Antibody recognition of a Neptuniibacter P-II family nitrogen regulator

A tryptophan in the acidic tail of this target, a P-II family nitrogen regulator from Neptuniibacter, is the most distinctive residue of the site. Beside it lies a helical surface that mixes nonpolar and charged side chains. The binder is an antibody Fv with heavy (HC) and light (LC) chains, each numbered sequentially. All structures and binding effects described here are computed, and only experiments could confirm them.

Target: MALKKVSAIVDEMRLNFIEDALIQSGVRGYTIHEVRGRGLYNDAYQQRELVNHTQVDVYTSEEQAEKIAELIMDTASQSGDSEGLVAILPVDGLYWMYDRKKATEDDFTFNEWGDDA

Starting design: VH: DVQLQESGPSLVKPSQTLSLTCSVTGDPISVKGVSWIRKFPGNRLEYMGYVLDSGETHYNPSLKSRISITRDTSKNQYYLDLNSVTTEDTATYYCANQNFDYWGQGTLVTVSA VL: DIVLTQSPATLSVTPGNSVSLSCRASQSVKRLLHWYQQKSHESPRLLIKYASSLVSGIPSRFRGRGRGTRFRLSINSVETEDFGMYFCQQIYDHVYTFGGGTKLEIK

In silico complex, binder last:
Amino acid sequence: MALKKVSAIVDEMRLNFIEDALIQSGVRGYTIHEVRGRGLYNDAYQQRELVNHTQVDVYTSEEQAEKIAELIMDTASQSGDSEGLVAILPVDGLYWMYDRKKATEDDFTFNEWGDDA
Amino acid sequence: DVQLQESGPSLVKPSQTLSLTCSVTGDPISVKGVSWIRKFPGNRLEYMGYVLDSGETHYNPSLKSRISITRDTSKNQYYLDLNSVTTEDTATYYCANQNFDYWGQGTLVTVSA
Amino acid sequence: DIVLTQSPATLSVTPGNSVSLSCRASQSVKRLLHWYQQKSHESPRLLIKYASSLVSGIPSRFRGRGRGTRFRLSINSVETEDFGMYFCQQIYDHVYTFGGGTKLEIK
């Protein structure tokens, strides 16, 4: 019954692949934000400046949230660099601006790709 | 529909620079970066590198000292420069968009004295 | 660099029969592997994205599966237009390497 927000901070270099993977899985709605932040590995540079990152937000059903998070993490992965995070947050209510109706789990699609068929 | 097309010389002499252009038409705003790939005689494919709309590049380390990939946003064109070529650089050269949905038709470049 | 090893190098098949092509990665690439078809004098054609996602417009007789280091492309009931070269490509590492290819030819 619950809705979730999947919120990911990812490397901009991987954004095109992440968007492509979401679309290929039937996720049609997502939001991209340019953000600035500081992660664990920034301390190794001895600088305290914020660095630019990309935030991807996806609203979805509770059933699909973990699968979407896994897709984003897998697609954002790159050999030798691991920066960013994915959070899954509860959504108490979500309304469509167009018709003012409350969203339900049936409003969201995710077509999981087969692992081994 | 997005269309990519490679252009440039078909014959280059050893030690010269190979310069190719990838032109994007149809829906060029949807192309956010370009990769260059080449196919050697014998059907072996080699990924060469990319440039993104931001100007960010990444090159195959085997080519890093010789390769430059650039773009001109006002012309919807992307460029490959490969310095100091040898006969080992004879190949068909392709450009493709950032997610590999669209490829050019390829251009054969022969490096010969 | 991540090495992709495709096998067999050549596969002879009578139209109507089914085949399976293998791609092995030297390290895990998760599901970040694409499959291509390339016919003579043509550019590569993307068939399968992310190990198993069929590209729009590609016939459903093509099927990809696998993850980690082992991947397969299956073609059910091979048709005459399916003959040509097949390549796998990983997009996990910055250098998006290709496999050596499998030639699918008529028996």
């Amino acid at each position: 019954m619950a809705l979730k927000k999947v919120s990911a901070i990812v490397d901009e270099m991987r954004l095109n692949f992440i968007e492509d993977a979401l679309i290929q899985s039937g996720v049609r709605g997502y939001t991209i934000h340019e953000v600035r932040g500081r992660g664990l590995y920034n301390d190794a540079y001895q600088q305290r400046e914020l660095v630019n990152h990309t935030q991807v937000d996806v609203y979805t059903s509770e059933e699909q949230a973990e699968k979407i998070a896994e897709l984003i993490m897998d697609t954002a992965s790159q050999s030798g660099d691991s920066e960013g995070l994915v959070a899954i947050l509860p959504v108490d209510g979500l309304y469509w601006m167009y018709d003012r109706k409350k969203a339900t789990e049936d409003d969201f699609t995710f077509n999981e790709w087969g692992d081994d068929a | 529909d997005v269309q990519l097309q490679e252009s440039g010389p078909s014959l280059v002499k050893p030690s010269q620079t190979l310069s190719l252009t990838c032109s994007v038409t149809g829906d060029p705003i949807s192309v956010k970066g370009v990769s260059w790939i080449r196919k050697f005689p014998g059907n072996r494919l080699e990924y060469m590198g990319y440039v993104l709309d931001s100007g960010e590049t990444h090159y195959n380390p085997s080519l890093k000292s010789r390769i430059s990939i650039t773009r001109d946003t006002s012309k919807n064109q992307y460029y490959l420069d490969l310095n100091s070529v040898t006969t080992e650089d004879t190949a068909t050269y392709y450009c493709a968009n950032q997610n590999f949905d669209y490829w050019g038709q390829g251009t054969l470049v022969t490096v010969s004295a | 660099d991540i090495v992709l090893t495709q096998s067999p190098a050549t596969l002879s098949v009578t139209p109507g029969n089914s085949v399976s092509l293998s791609c092995r990665a030297s390290q895990s690439v998760k599901r970040l592997l694409h499959w291509y078809q390339q016919k003579s004098h043509e550019s590569p054609r993307l068939l399968i994205k992310y190990a198993s996602s069929l590209v729009s417009g590609i016939p459903s007789r093509f099927r990809g599966r696998g993850r980690g280091t082992r991947f397969r492309l299956s073609i059910n009931s091979v048709e005459t237009e399916d003959f040509g070269m097949y390549f796998c490509q990983q997009i996990y590492d910055h250098v998006y390497t290709f496999g050596g290819g499998t030639k699918l030819e008529i028996k």

Each design is compared with the parent sequence, the best one up to that point.

Design 1. LC R31W/Y50K/I91L is predicted to diminish binding. In the parent sequence, LC R31 forms a salt bridge with target D115, LC Y50 hydrogen-bonds to target D20 and rests against W113, and LC I91 touches target F17. The variant cannot be placed reliably, so its contacts are unknown and no single change can be blamed.

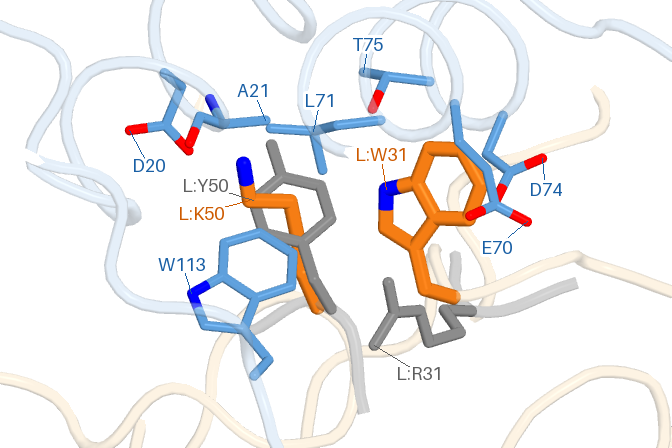
LC Y50K and R31W, overlaid on the parent pose near target D20, W113 and D74, with old side chains gray, new ones orange and target residues blue. Each close-up shows one of several predicted models, with close polar atoms joined by dashes; the discussion ignores those that don't recur across predictions.

Design 2. LC Y96F leaves predicted binding about the same. Either ring in this CDR-L3 position lies against target F17, which suggests that the hydroxyl contributes little. The starting design remains the parent sequence.

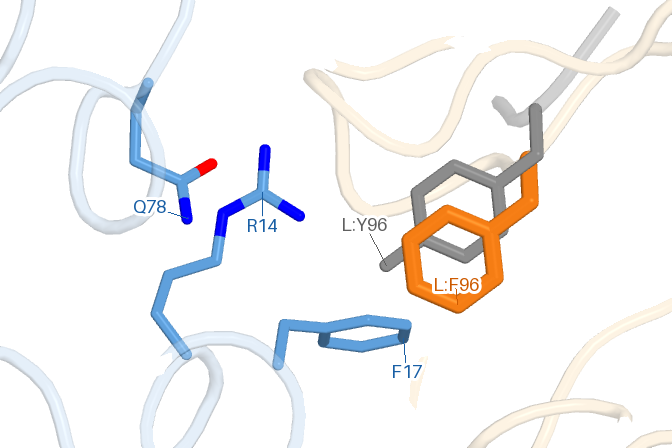
LC Y96F with target R14, F17 and Q78.

Design 3. With LC L32R/Y96S, predicted binding is much weaker, and the model finds no dependable pose. LC L32 originally fits against target D74 and T75. Arginine may be too long for that space, while serine removes the ring beside target F17; either change could be responsible.

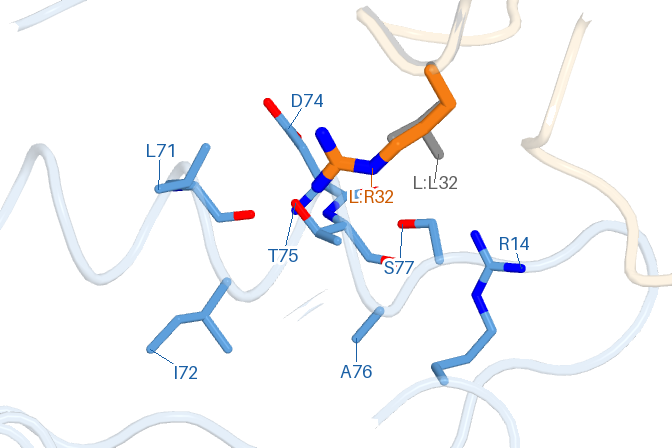
LC L32R, overlaid on the parent pose near target R14, D74 and T75.

Design 4. LC R31K/S53I/H94D is predicted to bind more tightly. LC K31 hydrogen-bonds to the backbone of target G114, replacing the arginine's links to W113 and D115. In CDR-L2, LC I53 trades the serine's hydrogen bonds for nonpolar contact with target Q24 and W113, a plausible match for the broad indole ring. LC D94 touches target M13 where histidine bonded to Q78, and HC S54 gains a hydrogen bond to target E12. The changes cannot be credited separately, and all three enter the parent sequence.

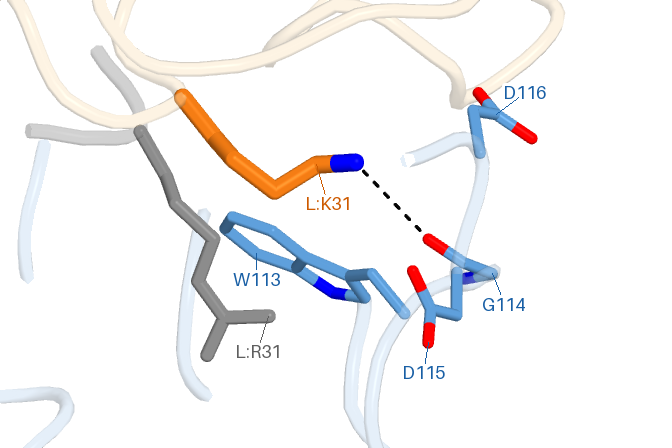
LC R31K beside target W113, G114 and D115.

Design 5. HC S54R with LC D93S/D94G has little net effect on predicted binding. HC R54 replaces a hydrogen bond to target E12 with salt bridges to E12 and E34. LC S93 bonds to the backbone of target S79, but LC G94 gives up the contact with target M13. Gains and losses may cancel, and the changes are not kept.

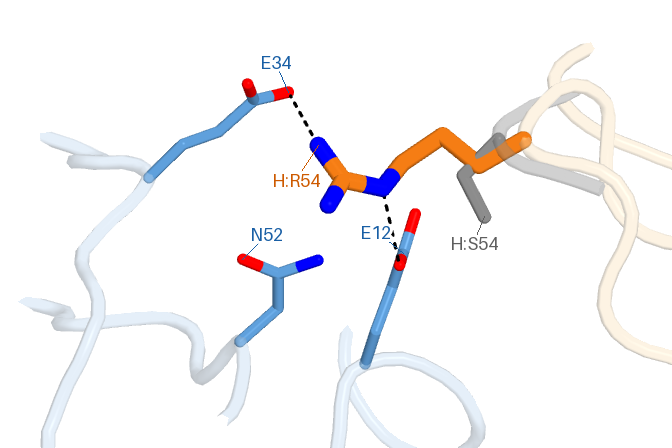
HC S54R with target E12 and E34.

Design 6. Predicted binding is essentially unchanged by HC I29L. Neither isomer makes lasting contact with the target from this CDR-H1 position, and the parent sequence keeps isoleucine.

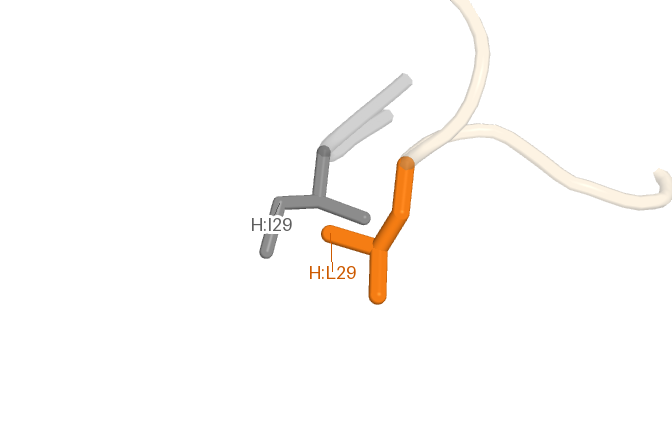
HC I29L, with no target residue near enough to be drawn.

Design 7. HC N99L with LC Y96F is predicted to boost binding. In CDR-H3, asparagine touches only target N16, whereas leucine spans N16, F17 and D20. Neighboring HC Q98 gains hydrogen bonds to target N16 and the M13 backbone, and LC F96 stays against target F17. Because LC Y96F alone was neutral in an earlier background, the leucine's wider nonpolar contact is the likelier cause. Both changes are carried forward.

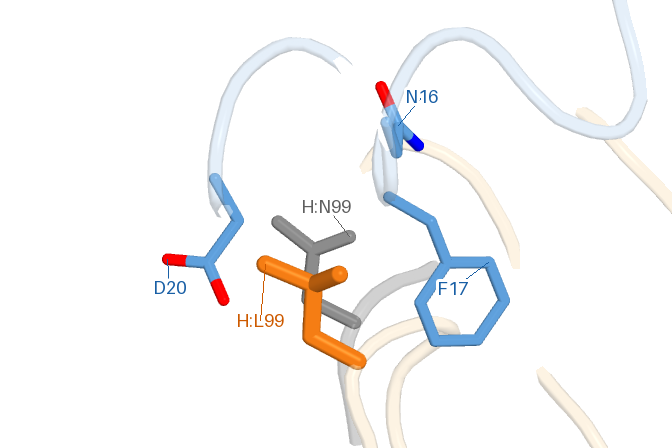
HC N99L against target N16, F17 and D20.

Design 8. LC L32I/K49V is predicted to bind far more weakly. In the parent sequence, framework residue LC K49 pairs with target D20 and lies against Q24, while LC L32 touches target T75. The variant adopts a different pose, with LC V49 against target F17 and LC I32 only grazing target S77. Losing the salt bridge may unseat the antibody, although the altered branching at LC 32 could also matter.

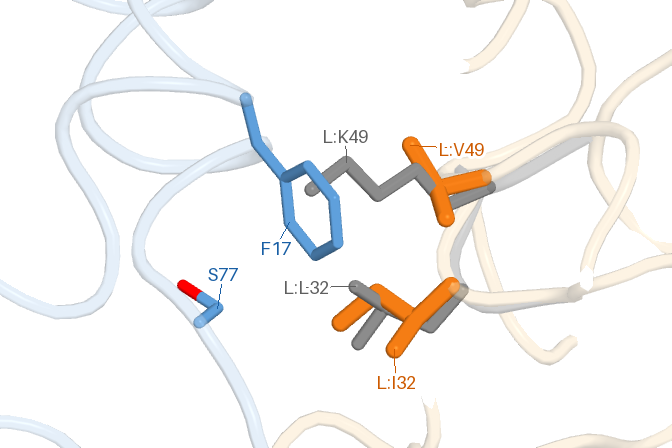
LC K49V and L32I near target F17 and S77, with the previous binder overlaid on the new pose.

Design 9. HC Q98N makes no appreciable difference to predicted binding. Glutamine hydrogen-bonds to target N16 and the M13 backbone, while the shorter asparagine only brushes N16 and F17. Those bonds therefore seem dispensable, perhaps because water competes well for the same groups. The parent sequence retains glutamine.

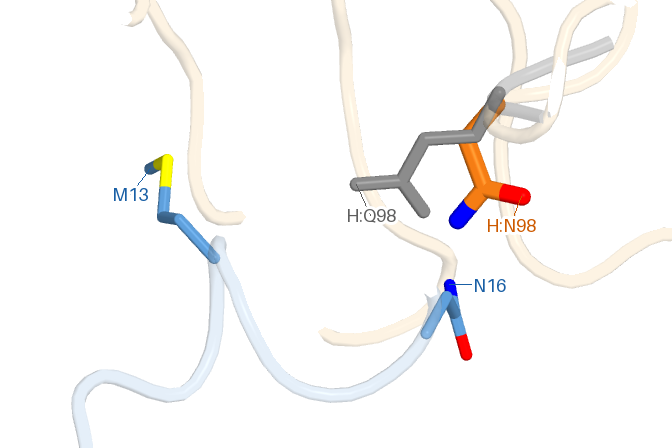
HC Q98N with target M13 and N16.

Design 10. With HC H58D, predicted binding holds steady. The histidine in CDR-H2 has no persistent target contact, and aspartate only skims target M13. The position appears peripheral, and the change is dropped.

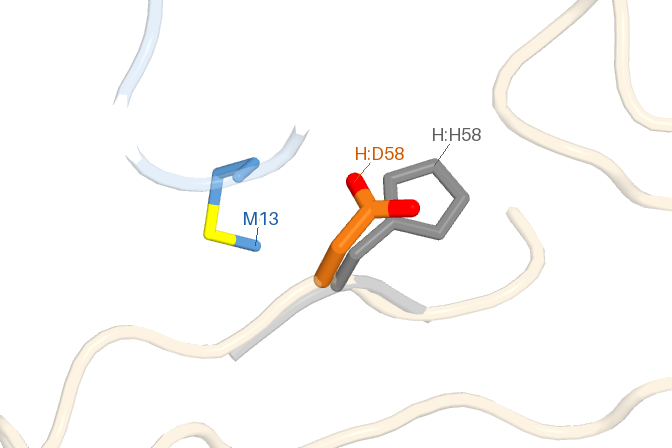
HC H58D near target M13.

Design 11. Predicted binding is weaker for LC S52F/I53H/D94P. LC F52 makes fuller contact with target W113 and G114 than serine does, but LC H53 loses the isoleucine's contact with W113. In the current parent sequence, LC D94 forms a salt bridge with target R14, which proline cannot do. The pairing of LC K30 with target D74 also disappears. Together, these losses may outweigh the added ring.

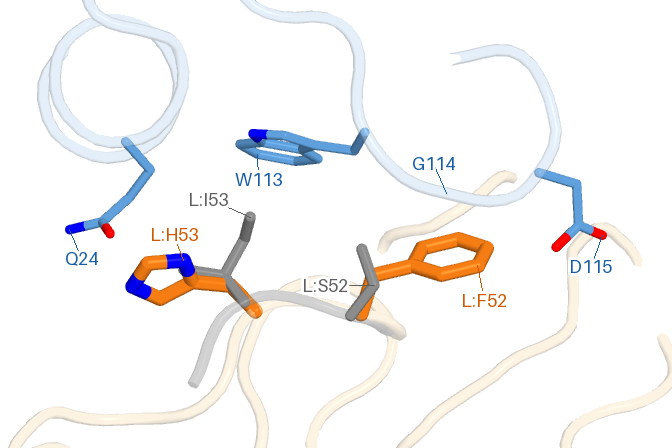
LC I53H and S52F with target Q24, W113 and G114.

Design 12. HC L99D with LC F96W is predicted to diminish binding sharply, and no reliable complex emerges. Both original residues touch target F17. In the parent pose, aspartate would put a negative charge beside that ring and near target D20, while tryptophan might crowd the space that phenylalanine fills. Both explanations remain conjecture.

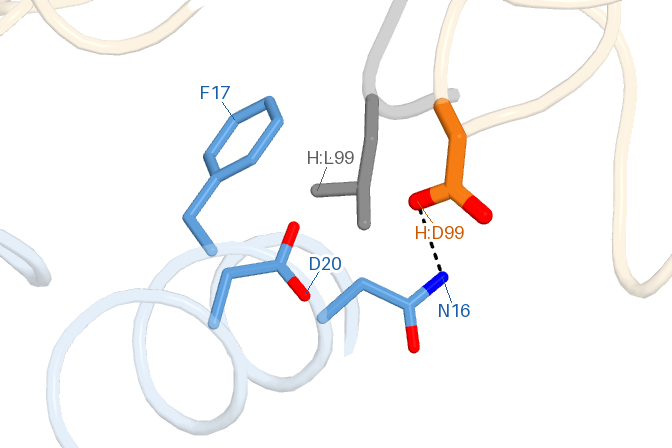
HC L99D with target N16, F17 and D20.

Design 13. HC V34W with LC I53V/V95N is predicted to bind about as tightly as the parent sequence. HC 34 and LC 95 make no lasting target contact before or after. LC V53 loses target Q24 but still touches W113, suggesting that a smaller aliphatic side chain can serve here. None of the changes is retained.

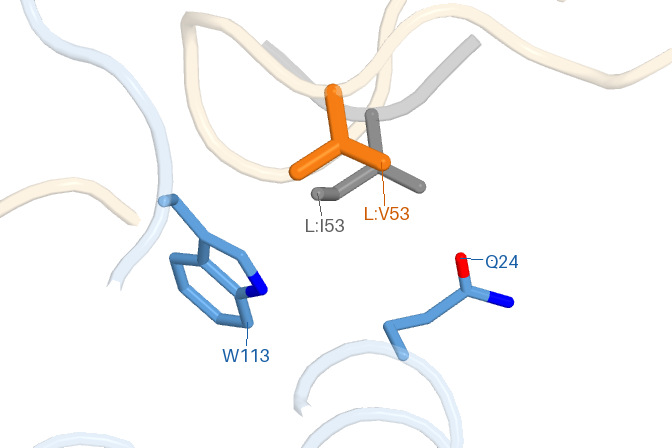
LC I53V with target Q24 and W113.

Design 14. HC L99P leaves predicted binding roughly level. Proline keeps the leucine's contacts with target F17 and D20 but loses N16, and HC Q98 loses its bond to the target M13 backbone. Taken with the asparagine and aspartate variants, this suggests that nonpolar contact with F17 matters more than exact shape. Leucine stays in the parent sequence.

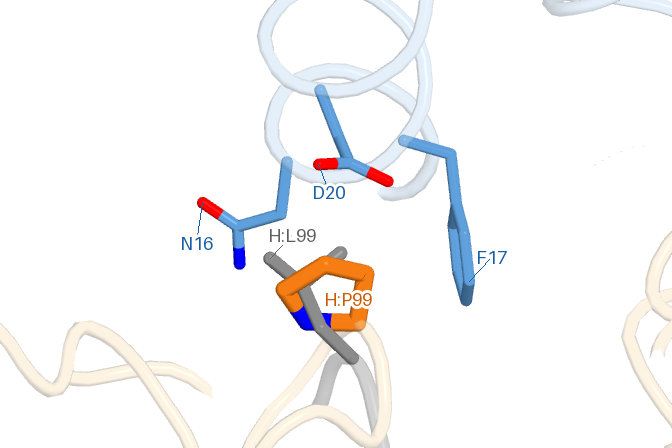
HC L99P with target N16, F17 and D20.

Design 15. HC E56K makes predicted binding stronger. The glutamate in CDR-H2 sits close to the like charge of target E12. Lysine removes that opposition, forms a salt bridge with target D11 and lays its aliphatic stem against M13. HC Y50 also gains a hydrogen bond to the target M13 backbone, and LC Y92 and D94 bond to target Q78 and S77, respectively. This lone change probably works by complementing the acidic patch, and it is kept.

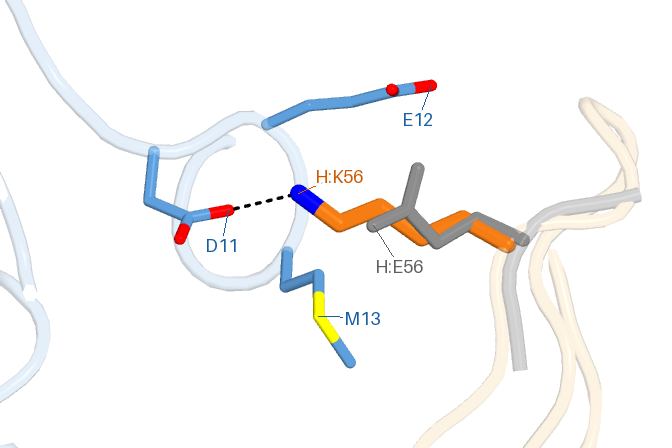
HC E56K with target D11, E12 and M13.

Design 15 is the best overall, carrying HC E56K/N99L and LC R31K/S53I/H94D/Y96F. Its interface is modelled with confidence, and it is predicted to bind much more tightly than the starting design.

Final design: VH: DVQLQESGPSLVKPSQTLSLTCSVTGDPISVKGVSWIRKFPGNRLEYMGYVLDSGKTHYNPSLKSRISITRDTSKNQYYLDLNSVTTEDTATYYCANQLFDYWGQGTLVTVSA VL: DIVLTQSPATLSVTPGNSVSLSCRASQSVKKLLHWYQQKSHESPRLLIKYASILVSGIPSRFRGRGRGTRFRLSINSVETEDFGMYFCQQIYDDVFTFGGGTKLEIK

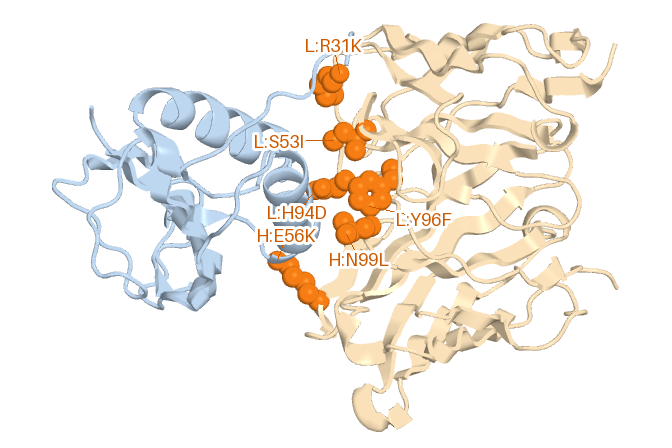
The final complex, with the target pale blue, the binder pale orange and side chains that differ from the start as orange spheres.

The predictions favor a nonpolar cluster around target F17, with leucine or proline at HC 99, phenylalanine or tyrosine at LC 96, and the original HC F100 and LC I91. Target W113 is well matched by LC Y50 and an aliphatic residue at LC 53. Around these patches, the favored design sets positive charge against the target's acids: HC K56 at D11, LC K49 at D20, LC K30 at D74, and LC K31 and R67 at D115. LC D94 answers the opposite charge of target R14.

The clearest feature to avoid is an acid at HC 56. Combined changes also argue, less directly, against an acid at HC 99, serine or tryptophan at LC 96, and replacing LC L32, K49 or Y50. Extra salt bridges, as at HC 54, do not guarantee tighter predicted binding, and changes away from the interface offer no evident gain.